# Designing a nanobody against an actinomycete carrier domain

The target is a carrier domain-containing protein from Actinomycetes. Its binding site is a largely helical surface where hydrophobic side chains lie among acidic ones.

Target sequence: MTSTQSTHSEVFTVVREVVSDILPEVTDIPGHKHLKDLGADSVDRVEIILALMDHFGVQAPMSDFSAVPDVDRLVAFLAERSTR

The starting binder is a 117-residue nanobody: EVQLVESGGGLVQTGGSLRLSCTASGSISSFLFIGWYRQVPGTQYELVAGIYRGTDTYYEDSVKGRFTISRDNAKNTLYLQMNSLKPEDTGMYYCAGYLRGRTRLSWGQGTQVTVSS

Predicted structure:
Amino acid sequence: MTSTQSTHSEVFTVVREVVSDILPEVTDIPGHKHLKDLGADSVDRVEIILALMDHFGVQAPMSDFSAVPDVDRLVAFLAERSTR
Amino acid sequence: EVQLVESGGGLVQTGGSLRLSCTASGSISSFLFIGWYRQVPGTQYELVAGIYRGTDTYYEDSVKGRFTISRDNAKNTLYLQMNSLKPEDTGMYYCAGYLRGRTRLSWGQGTQVTVSS
Repeated sequence: MTSTQSTHSEVFTVVREVVSDILPEVTDIPGHKHLKDLGADSVDRVEIILALMDHFGVQAPMSDFSAVPDVDRLVAFLAERSTR
Repeated sequence: EVQLVESGGGLVQTGGSLRLSCTASGSISSFLFIGWYRQVPGTQYELVAGIYRGTDTYYEDSVKGRFTISRDNAKNTLYLQMNSLKPEDTGMYYCAGYLRGRTRLSWGQGTQVTVSS
């Protein structure tokens, strides 16, 4: 059994990569903005969240993400729950 | 590539029930996430219910207590039992799933649900 925790900067790097894959027009990801404010519609946001949960092995309920107000808190949420 | 095909939509009166089915051409357990979206044309898609990692269920607040998501791995089928239907449940219902290592959902073609008053 292996459990690994990622740093905030490592998590942010992955978040940037996933967002860029799904929203290729977005080149700057300010931490204070919600994903919807970067132009992500409801489908884009689910795709981003699932790709990140997949990458970090996060097992938190998907509903926990509804309260996350911006990218900085998304990074913190993922870093705290990463199993990789 | 796993394909998704929905069925079970139709016209039903307020208070009625429908059961939607989504059959996968391969193993439904290949999806890290699989669930149901709905849309009234001209509006954004809404995630209605989903199953993450095979056991973790999600429900949109407006359907909690009325809808039940389930799956049958032997039949490669995802179900949505919709009870106590309301006119606001009217829409096109899509089965959609996330495969590991992908960035986009795989979508079915949709099945229409119409709830009359």

Residues are numbered sequentially along each chain, without an antibody numbering scheme. All structures and binding outcomes here are predicted rather than measured. Each step changes the parent sequence, meaning the best design so far, and is compared with it.

## Step 1: L32R + D56S

The binder's Leu32, in CDR1, grazes target Leu50 and Asp54, while its Asp56, in CDR2, rests against Pro61. The L32R + D56S variant is predicted to bind much less strongly. No reliable pose emerges, and neither change can be blamed alone.

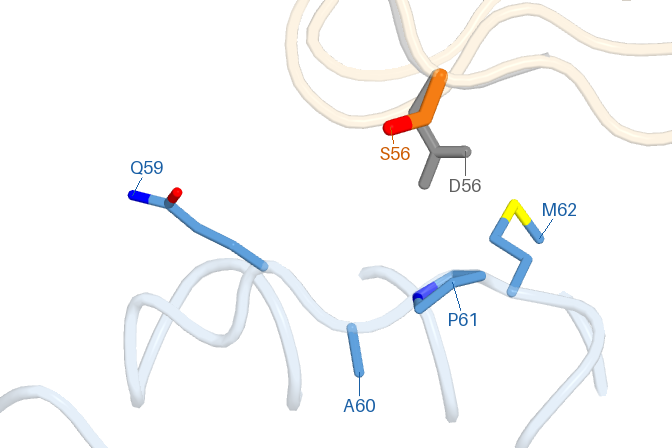
D56S overlaid on the parent's pose near target Gln59, Pro61 and Met62, with the old side chain gray, the new one orange and target residues blue. Here and below, any dashes link polar atoms that lie close in one sampled model; a bond that most other predictions lack is treated as absent in the text.

## Step 2: L32K + R53E

Leu32 now becomes lysine, and CDR2's Arg53, which lies against target Gln59, reverses its charge. The predicted interaction suffers greatly, again with no dependable pose. Both variants so far put a positive charge at binder position 32, a possible but unproven cause.

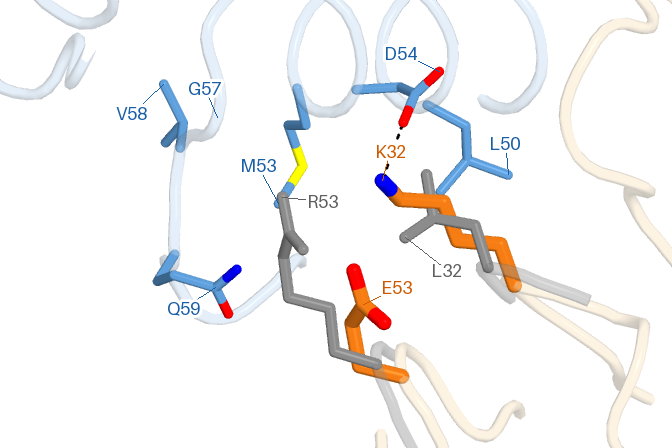
L32K and R53E with target Leu50, Asp54 and Gln59.

## Step 3: Y58R + G101I

The binder's Tyr58, in CDR2, has no consistent contact, while Gly101, in CDR3, hydrogen-bonds through its backbone to target Asp54. For Y58R + G101I, the computed call is much worse. The model cannot place the binder with confidence. A branched side chain may distort the turn at Gly101, though Arg58 could also contribute.

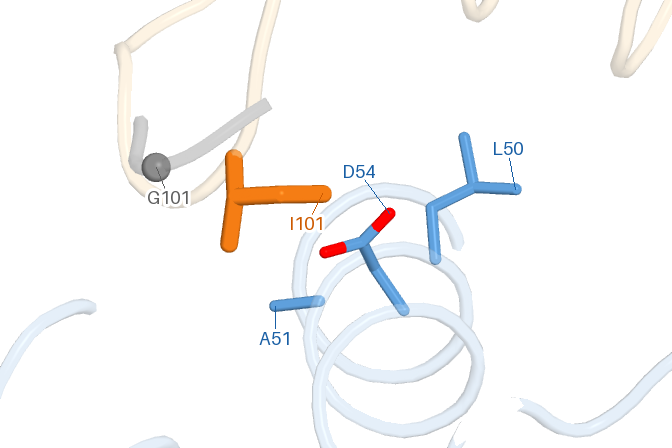
G101I with target Leu50, Ala51 and Asp54.

## Step 4: D56N

Binder Asp56, against target Pro61, becomes its neutral amide. D56N is predicted to be beneficial for binding and enters the parent sequence. Asn56 only brushes Gln59 and Pro61, while binder Arg100 gains packing on Asp54. Shedding a negative charge may help against an acidic target.

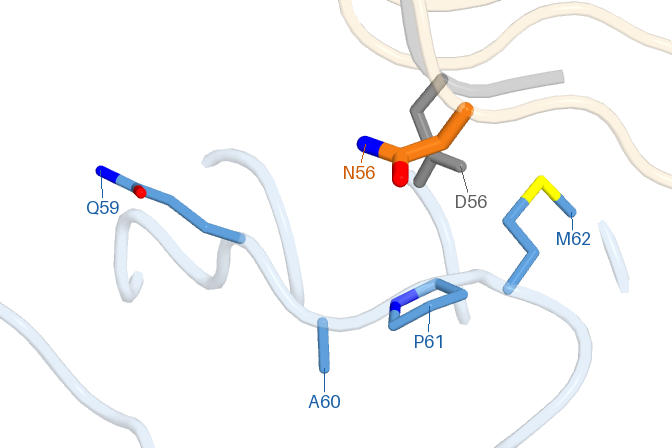
D56N with target Gln59, Ala60, Pro61 and Met62.

## Step 5: Y58Q

In the new parent, binder Tyr58 packs against target Ser63. In the prediction, Y58Q seems to hurt binding. Glutamine barely reaches Met62 and Ser63, suggesting that the broad ring covers this surface better.

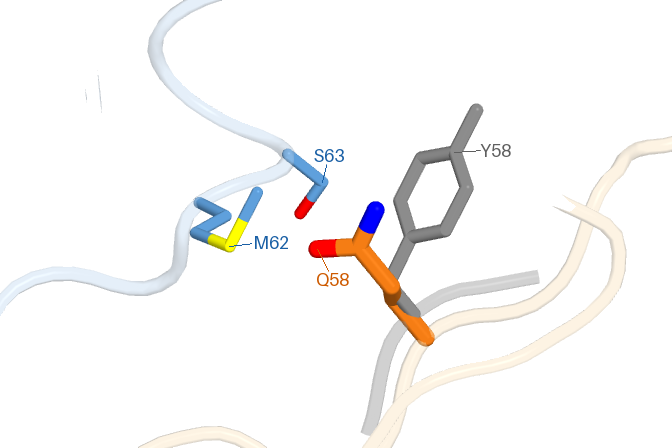
Y58Q with target Met62 and Ser63.

## Step 6: R100N + G101P

Both CDR3 residues hold target Asp54, Arg100 by packing and a salt bridge, Gly101 through its backbone. The R100N + G101P variant is expected to bind far less strongly, and its pose is unresolved. Proline lacks a backbone NH and restricts the loop, a plausible cause that this pair cannot isolate.

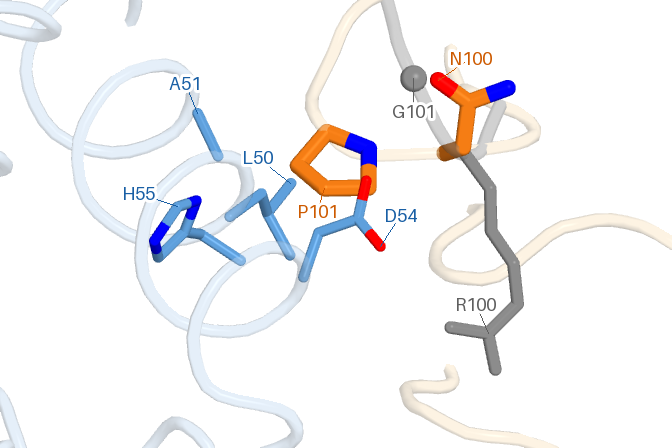
R100N and G101P overlaid on the parent's pose near target Leu50, Ala51, Asp54 and His55.

## Step 7: F33I + Y52K

The binder's Phe33, in CDR1, covers target Leu50 and Met62. Its Tyr52, in CDR2, contacts those two, Met53 and Gln59, and hydrogen-bonds to the Val58 backbone. The modelled interaction suffers badly, leaving no convincing pose. Removing both rings while bringing a charge to a hydrophobic patch may be too much at once.

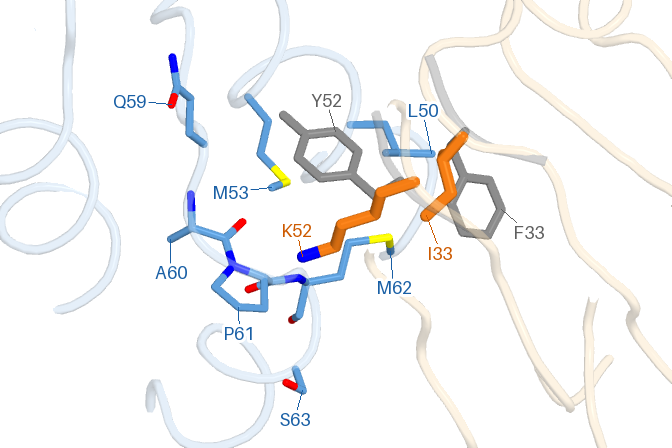
F33I and Y52K overlaid on the parent's pose near target Leu50, Met53, Gln59 and Met62.

## Step 8: Y58N

Binder Tyr58, against target Ser63, now becomes a shorter amide. The predicted verdict on Y58N is worse. Asparagine just skims Ser63 and, like glutamine, apparently cannot replace the ring's packing.

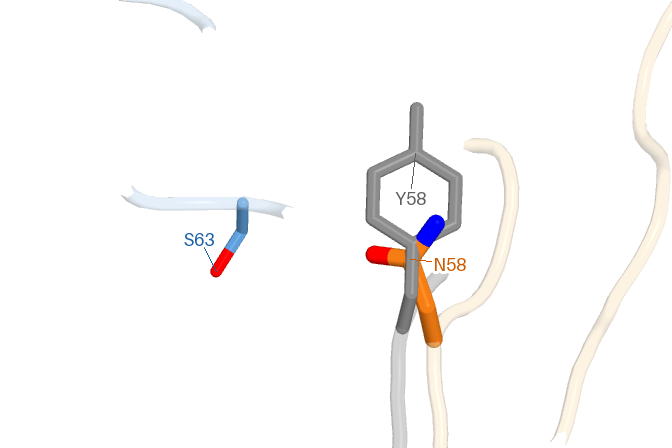
Y58N with target Ser63.

## Step 9: R100S + R102A

Two CDR3 arginines are replaced: Arg100, salt-bridged to target Asp54, and Arg102, which has no regular partner. R100S + R102A is expected to benefit binding, and both changes are carried forward. Ser100 hydrogen-bonds to Asp54, Ala102 grazes Ala51, and binder Arg53 gains a hydrogen bond to the Val58 backbone. The salt bridge appears dispensable, but the gain could come from either change.

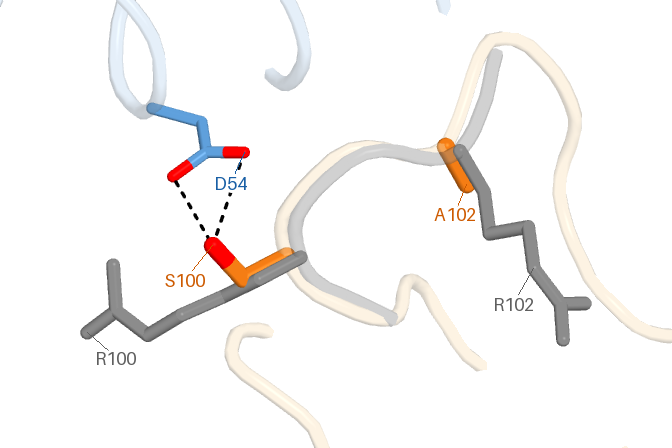
R100S and R102A with target Asp54.

## Step 10: L32P

Binder Leu32 by now packs against target Asp54. L32P seems to hurt predicted binding severely. Proline makes no lasting contact, and binder Arg53 loses its packing on Gln59. Proline may also bend CDR1 next to Phe33.

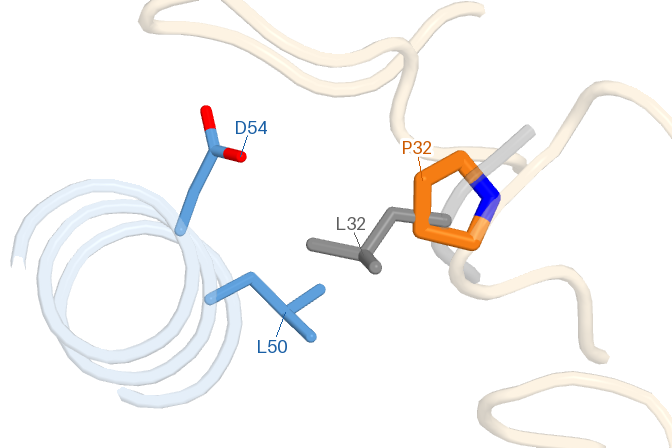
L32P with target Leu50 and Asp54.

## Step 11: L32V + Y98M

Leu32 changes together with CDR3's Tyr98, which lies across target Leu50, Ala51 and Asp54 and hydrogen-bonds to the last. The L32V + Y98M variant is predicted to bind less strongly. Val32 still touches Asp54, but Met98 leaves it, packing on Glu47, Leu50 and Ala51.

Elsewhere, binder Arg53 trades target Val58 and Gln59 for a salt bridge to Asp54, and binder Arg104 loses its bridge to Asp44. New hydrogen bonds, from binder Asn56 to the Ala60 backbone and Thr103 to Asp21, apparently do not compensate. Losing the tyrosine is a likely cause, though not an isolated one.

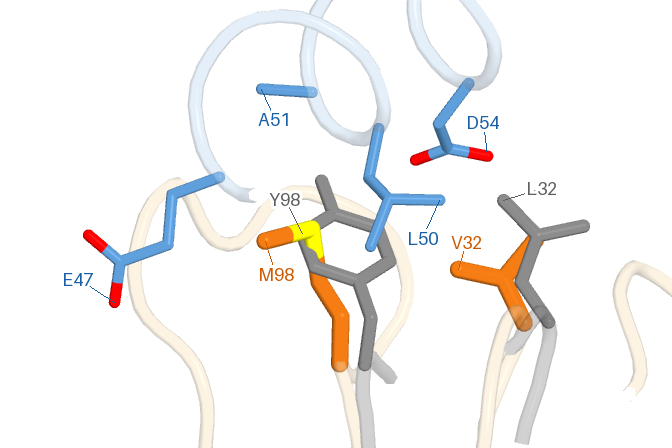
L32V and Y98M with target Glu47, Leu50, Ala51 and Asp54.

## Step 12: R104G

Arg104, in CDR3, forms salt bridges with target Asp44 and Glu47, packs on Ile22 and Glu47, and hydrogen-bonds to the Ile22 backbone. With R104G, the computed interaction suffers heavily. Glycine hardly touches Glu47, binder Thr103 leaves Ile22, and Arg53 loses its bond to target Val58. Arginine's length and charge both seem suited to this acidic corner.

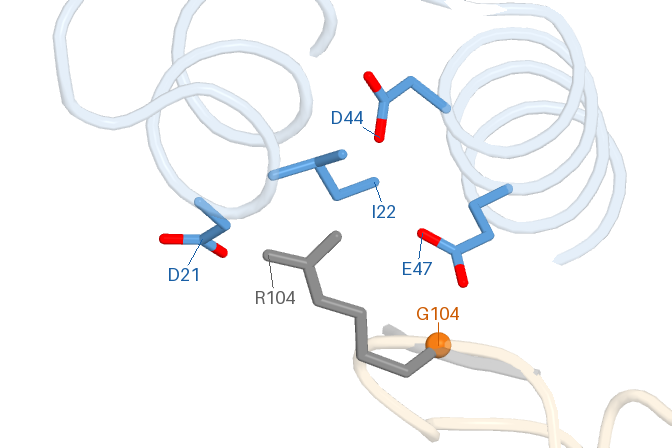
R104G with target Asp21, Ile22, Asp44 and Glu47.

## Step 13: F33L

Binder Phe33, over target Leu50 and Met62, becomes a smaller hydrophobic residue. For F33L, the predicted call is worse. Leucine keeps both partners, but binder Tyr98 loses its hydrogen bond to Asp54. The ring may fill this space more completely and support its neighbors.

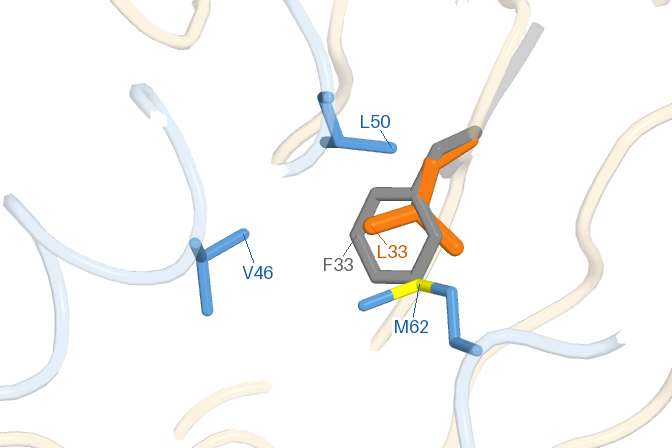
F33L with target Val46, Leu50 and Met62.

## Step 14: F33K

The same ring on target Leu50 and Met62 is now exchanged for lysine. F33K is predicted to be very harmful to binding. No credible pose remains, probably because burying a charge against hydrophobic side chains is costly.

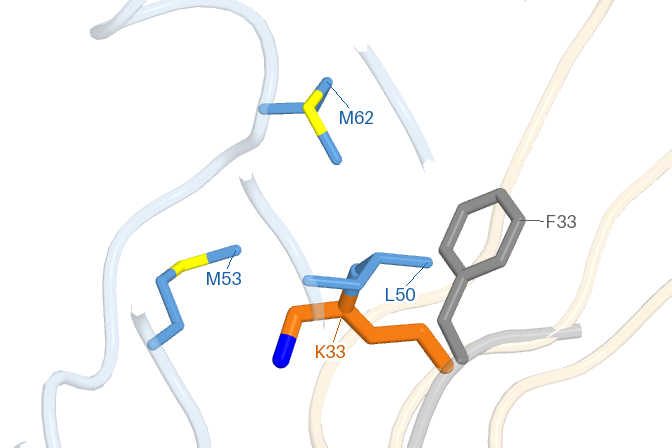
F33K with target Leu50, Met53 and Met62.

## Step 15: A102M + R104F

Binder Ala102 lightly touches target Ala51, while Arg104 engages Ile22, Asp44 and Glu47. In the model, A102M + R104F seems to hurt binding. Met102 finds no steady partner, and Phe104 packs on Ile22 and Glu47 without the salt bridges or hydrogen bond. The drop is milder than with glycine, suggesting that bulk preserves part of arginine's contribution.

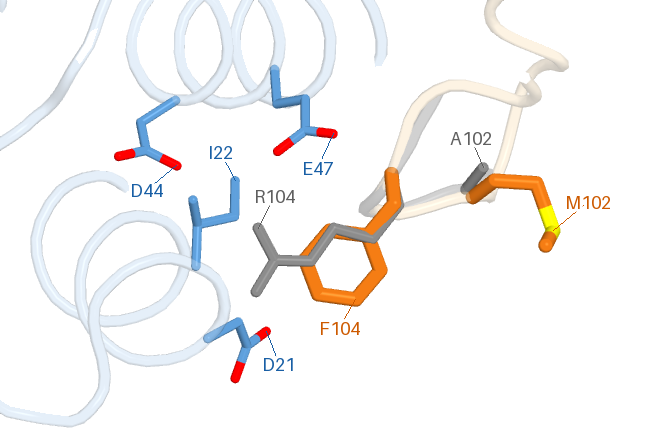
A102M and R104F with target Asp21, Ile22, Asp44 and Glu47.

## Step 16: Y52D

Binder Tyr52 packs on target Leu50 and Met53 and hydrogen-bonds to the Val58 backbone. The Y52D variant is predicted to bind more strongly and becomes the parent sequence. Asp52 only brushes Ala60 and Pro61, while binder Tyr58 gains packing on Met62.

Binder Arg53 loses its contacts with Val58 and Gln59, and framework Tyr45 its backbone hydrogen bond to target Ser42. With so much lost, the contacts do not explain the improvement.

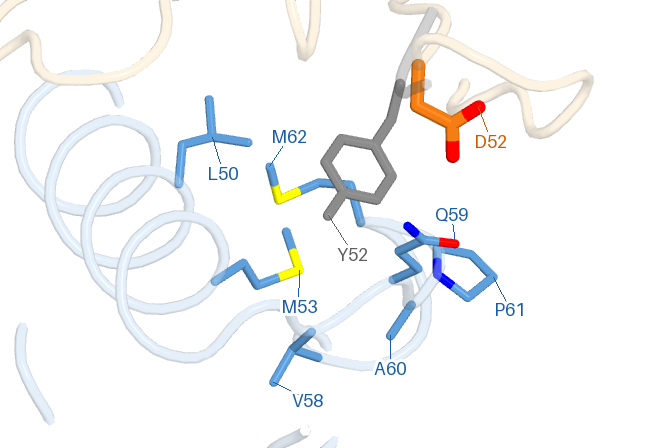
Y52D with target Leu50, Met53, Val58, Ala60 and Pro61.

## Step 17: Y58S + S100D

Binder Tyr58 now covers target Met62 and Ser63, and Ser100 hydrogen-bonds to Asp54. The predicted interaction suffers sharply. Ser58 scarcely reaches either partner, and Asp100 sits close to the like charge of Asp54. Lost packing and repulsion probably both contribute.

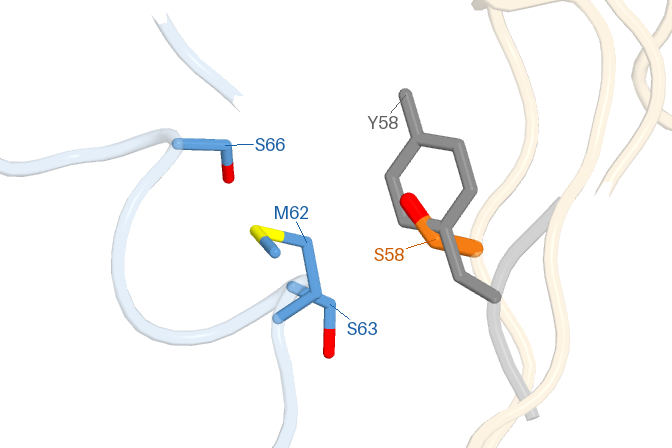
Y58S with target Met62, Ser63 and Ser66.

## Step 18: L105Y

Leu105, in CDR3, packs on target Glu47 and hydrogen-bonds to it through the backbone. The computed call on L105Y is far worse, with no trustworthy pose. Tyrosine may be too large to let the backbone stay near Glu47.

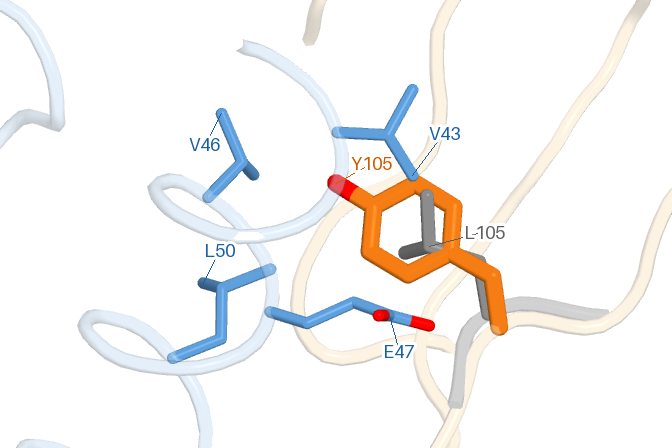
L105Y with target Val43, Val46, Glu47 and Leu50.

## The design with Y52D + D56N + R100S + R102A

The best design overall is the parent sequence from step 16. It is predicted to bind far better than the start, with a confidently modelled interface.

Final sequence: EVQLVESGGGLVQTGGSLRLSCTASGSISSFLFIGWYRQVPGTQYELVAGIDRGTNTYYEDSVKGRFTISRDNAKNTLYLQMNSLKPEDTGMYYCAGYLSGATRLSWGQGTQVTVSS

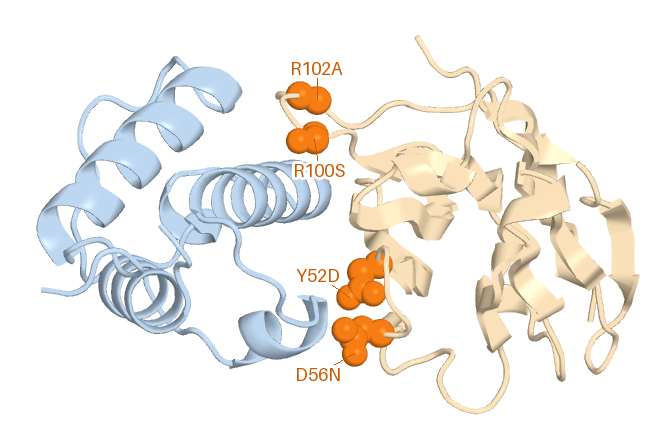
The final complex, with the target pale blue, the binder pale orange and the side chains that differ from the start as orange spheres.

## What this target wants from a binder

The predictions favor aromatic rings over the central helix and its neighbors: binder Phe33 on target Leu50 and Met62, Tyr58 on Met62 and Ser63, and, less certainly, Tyr98 on Leu50, Ala51 and Asp54. They also prefer aspartate to tyrosine at binder position 52, and asparagine to aspartate at 56.

In the models, the target's acidic residues are best met by CDR3. Arg104 bridges Asp44 and Glu47, Leu105 holds Glu47, and Ser100 and the Gly101 backbone hydrogen-bond to Asp54, which CDR1's Leu32 also touches. The binder's framework residues Tyr37, Tyr45 and Trp107 cover target Val43, and its Leu47 meets Val46, though none was varied.

The predictions argue against proline at binder position 32, leucine or lysine at 33, smaller polar residues at 58, loss of Arg104 and tyrosine at 105. Paired changes also cast doubt on a positive charge at 32, an acid at 100 and any replacement of Gly101.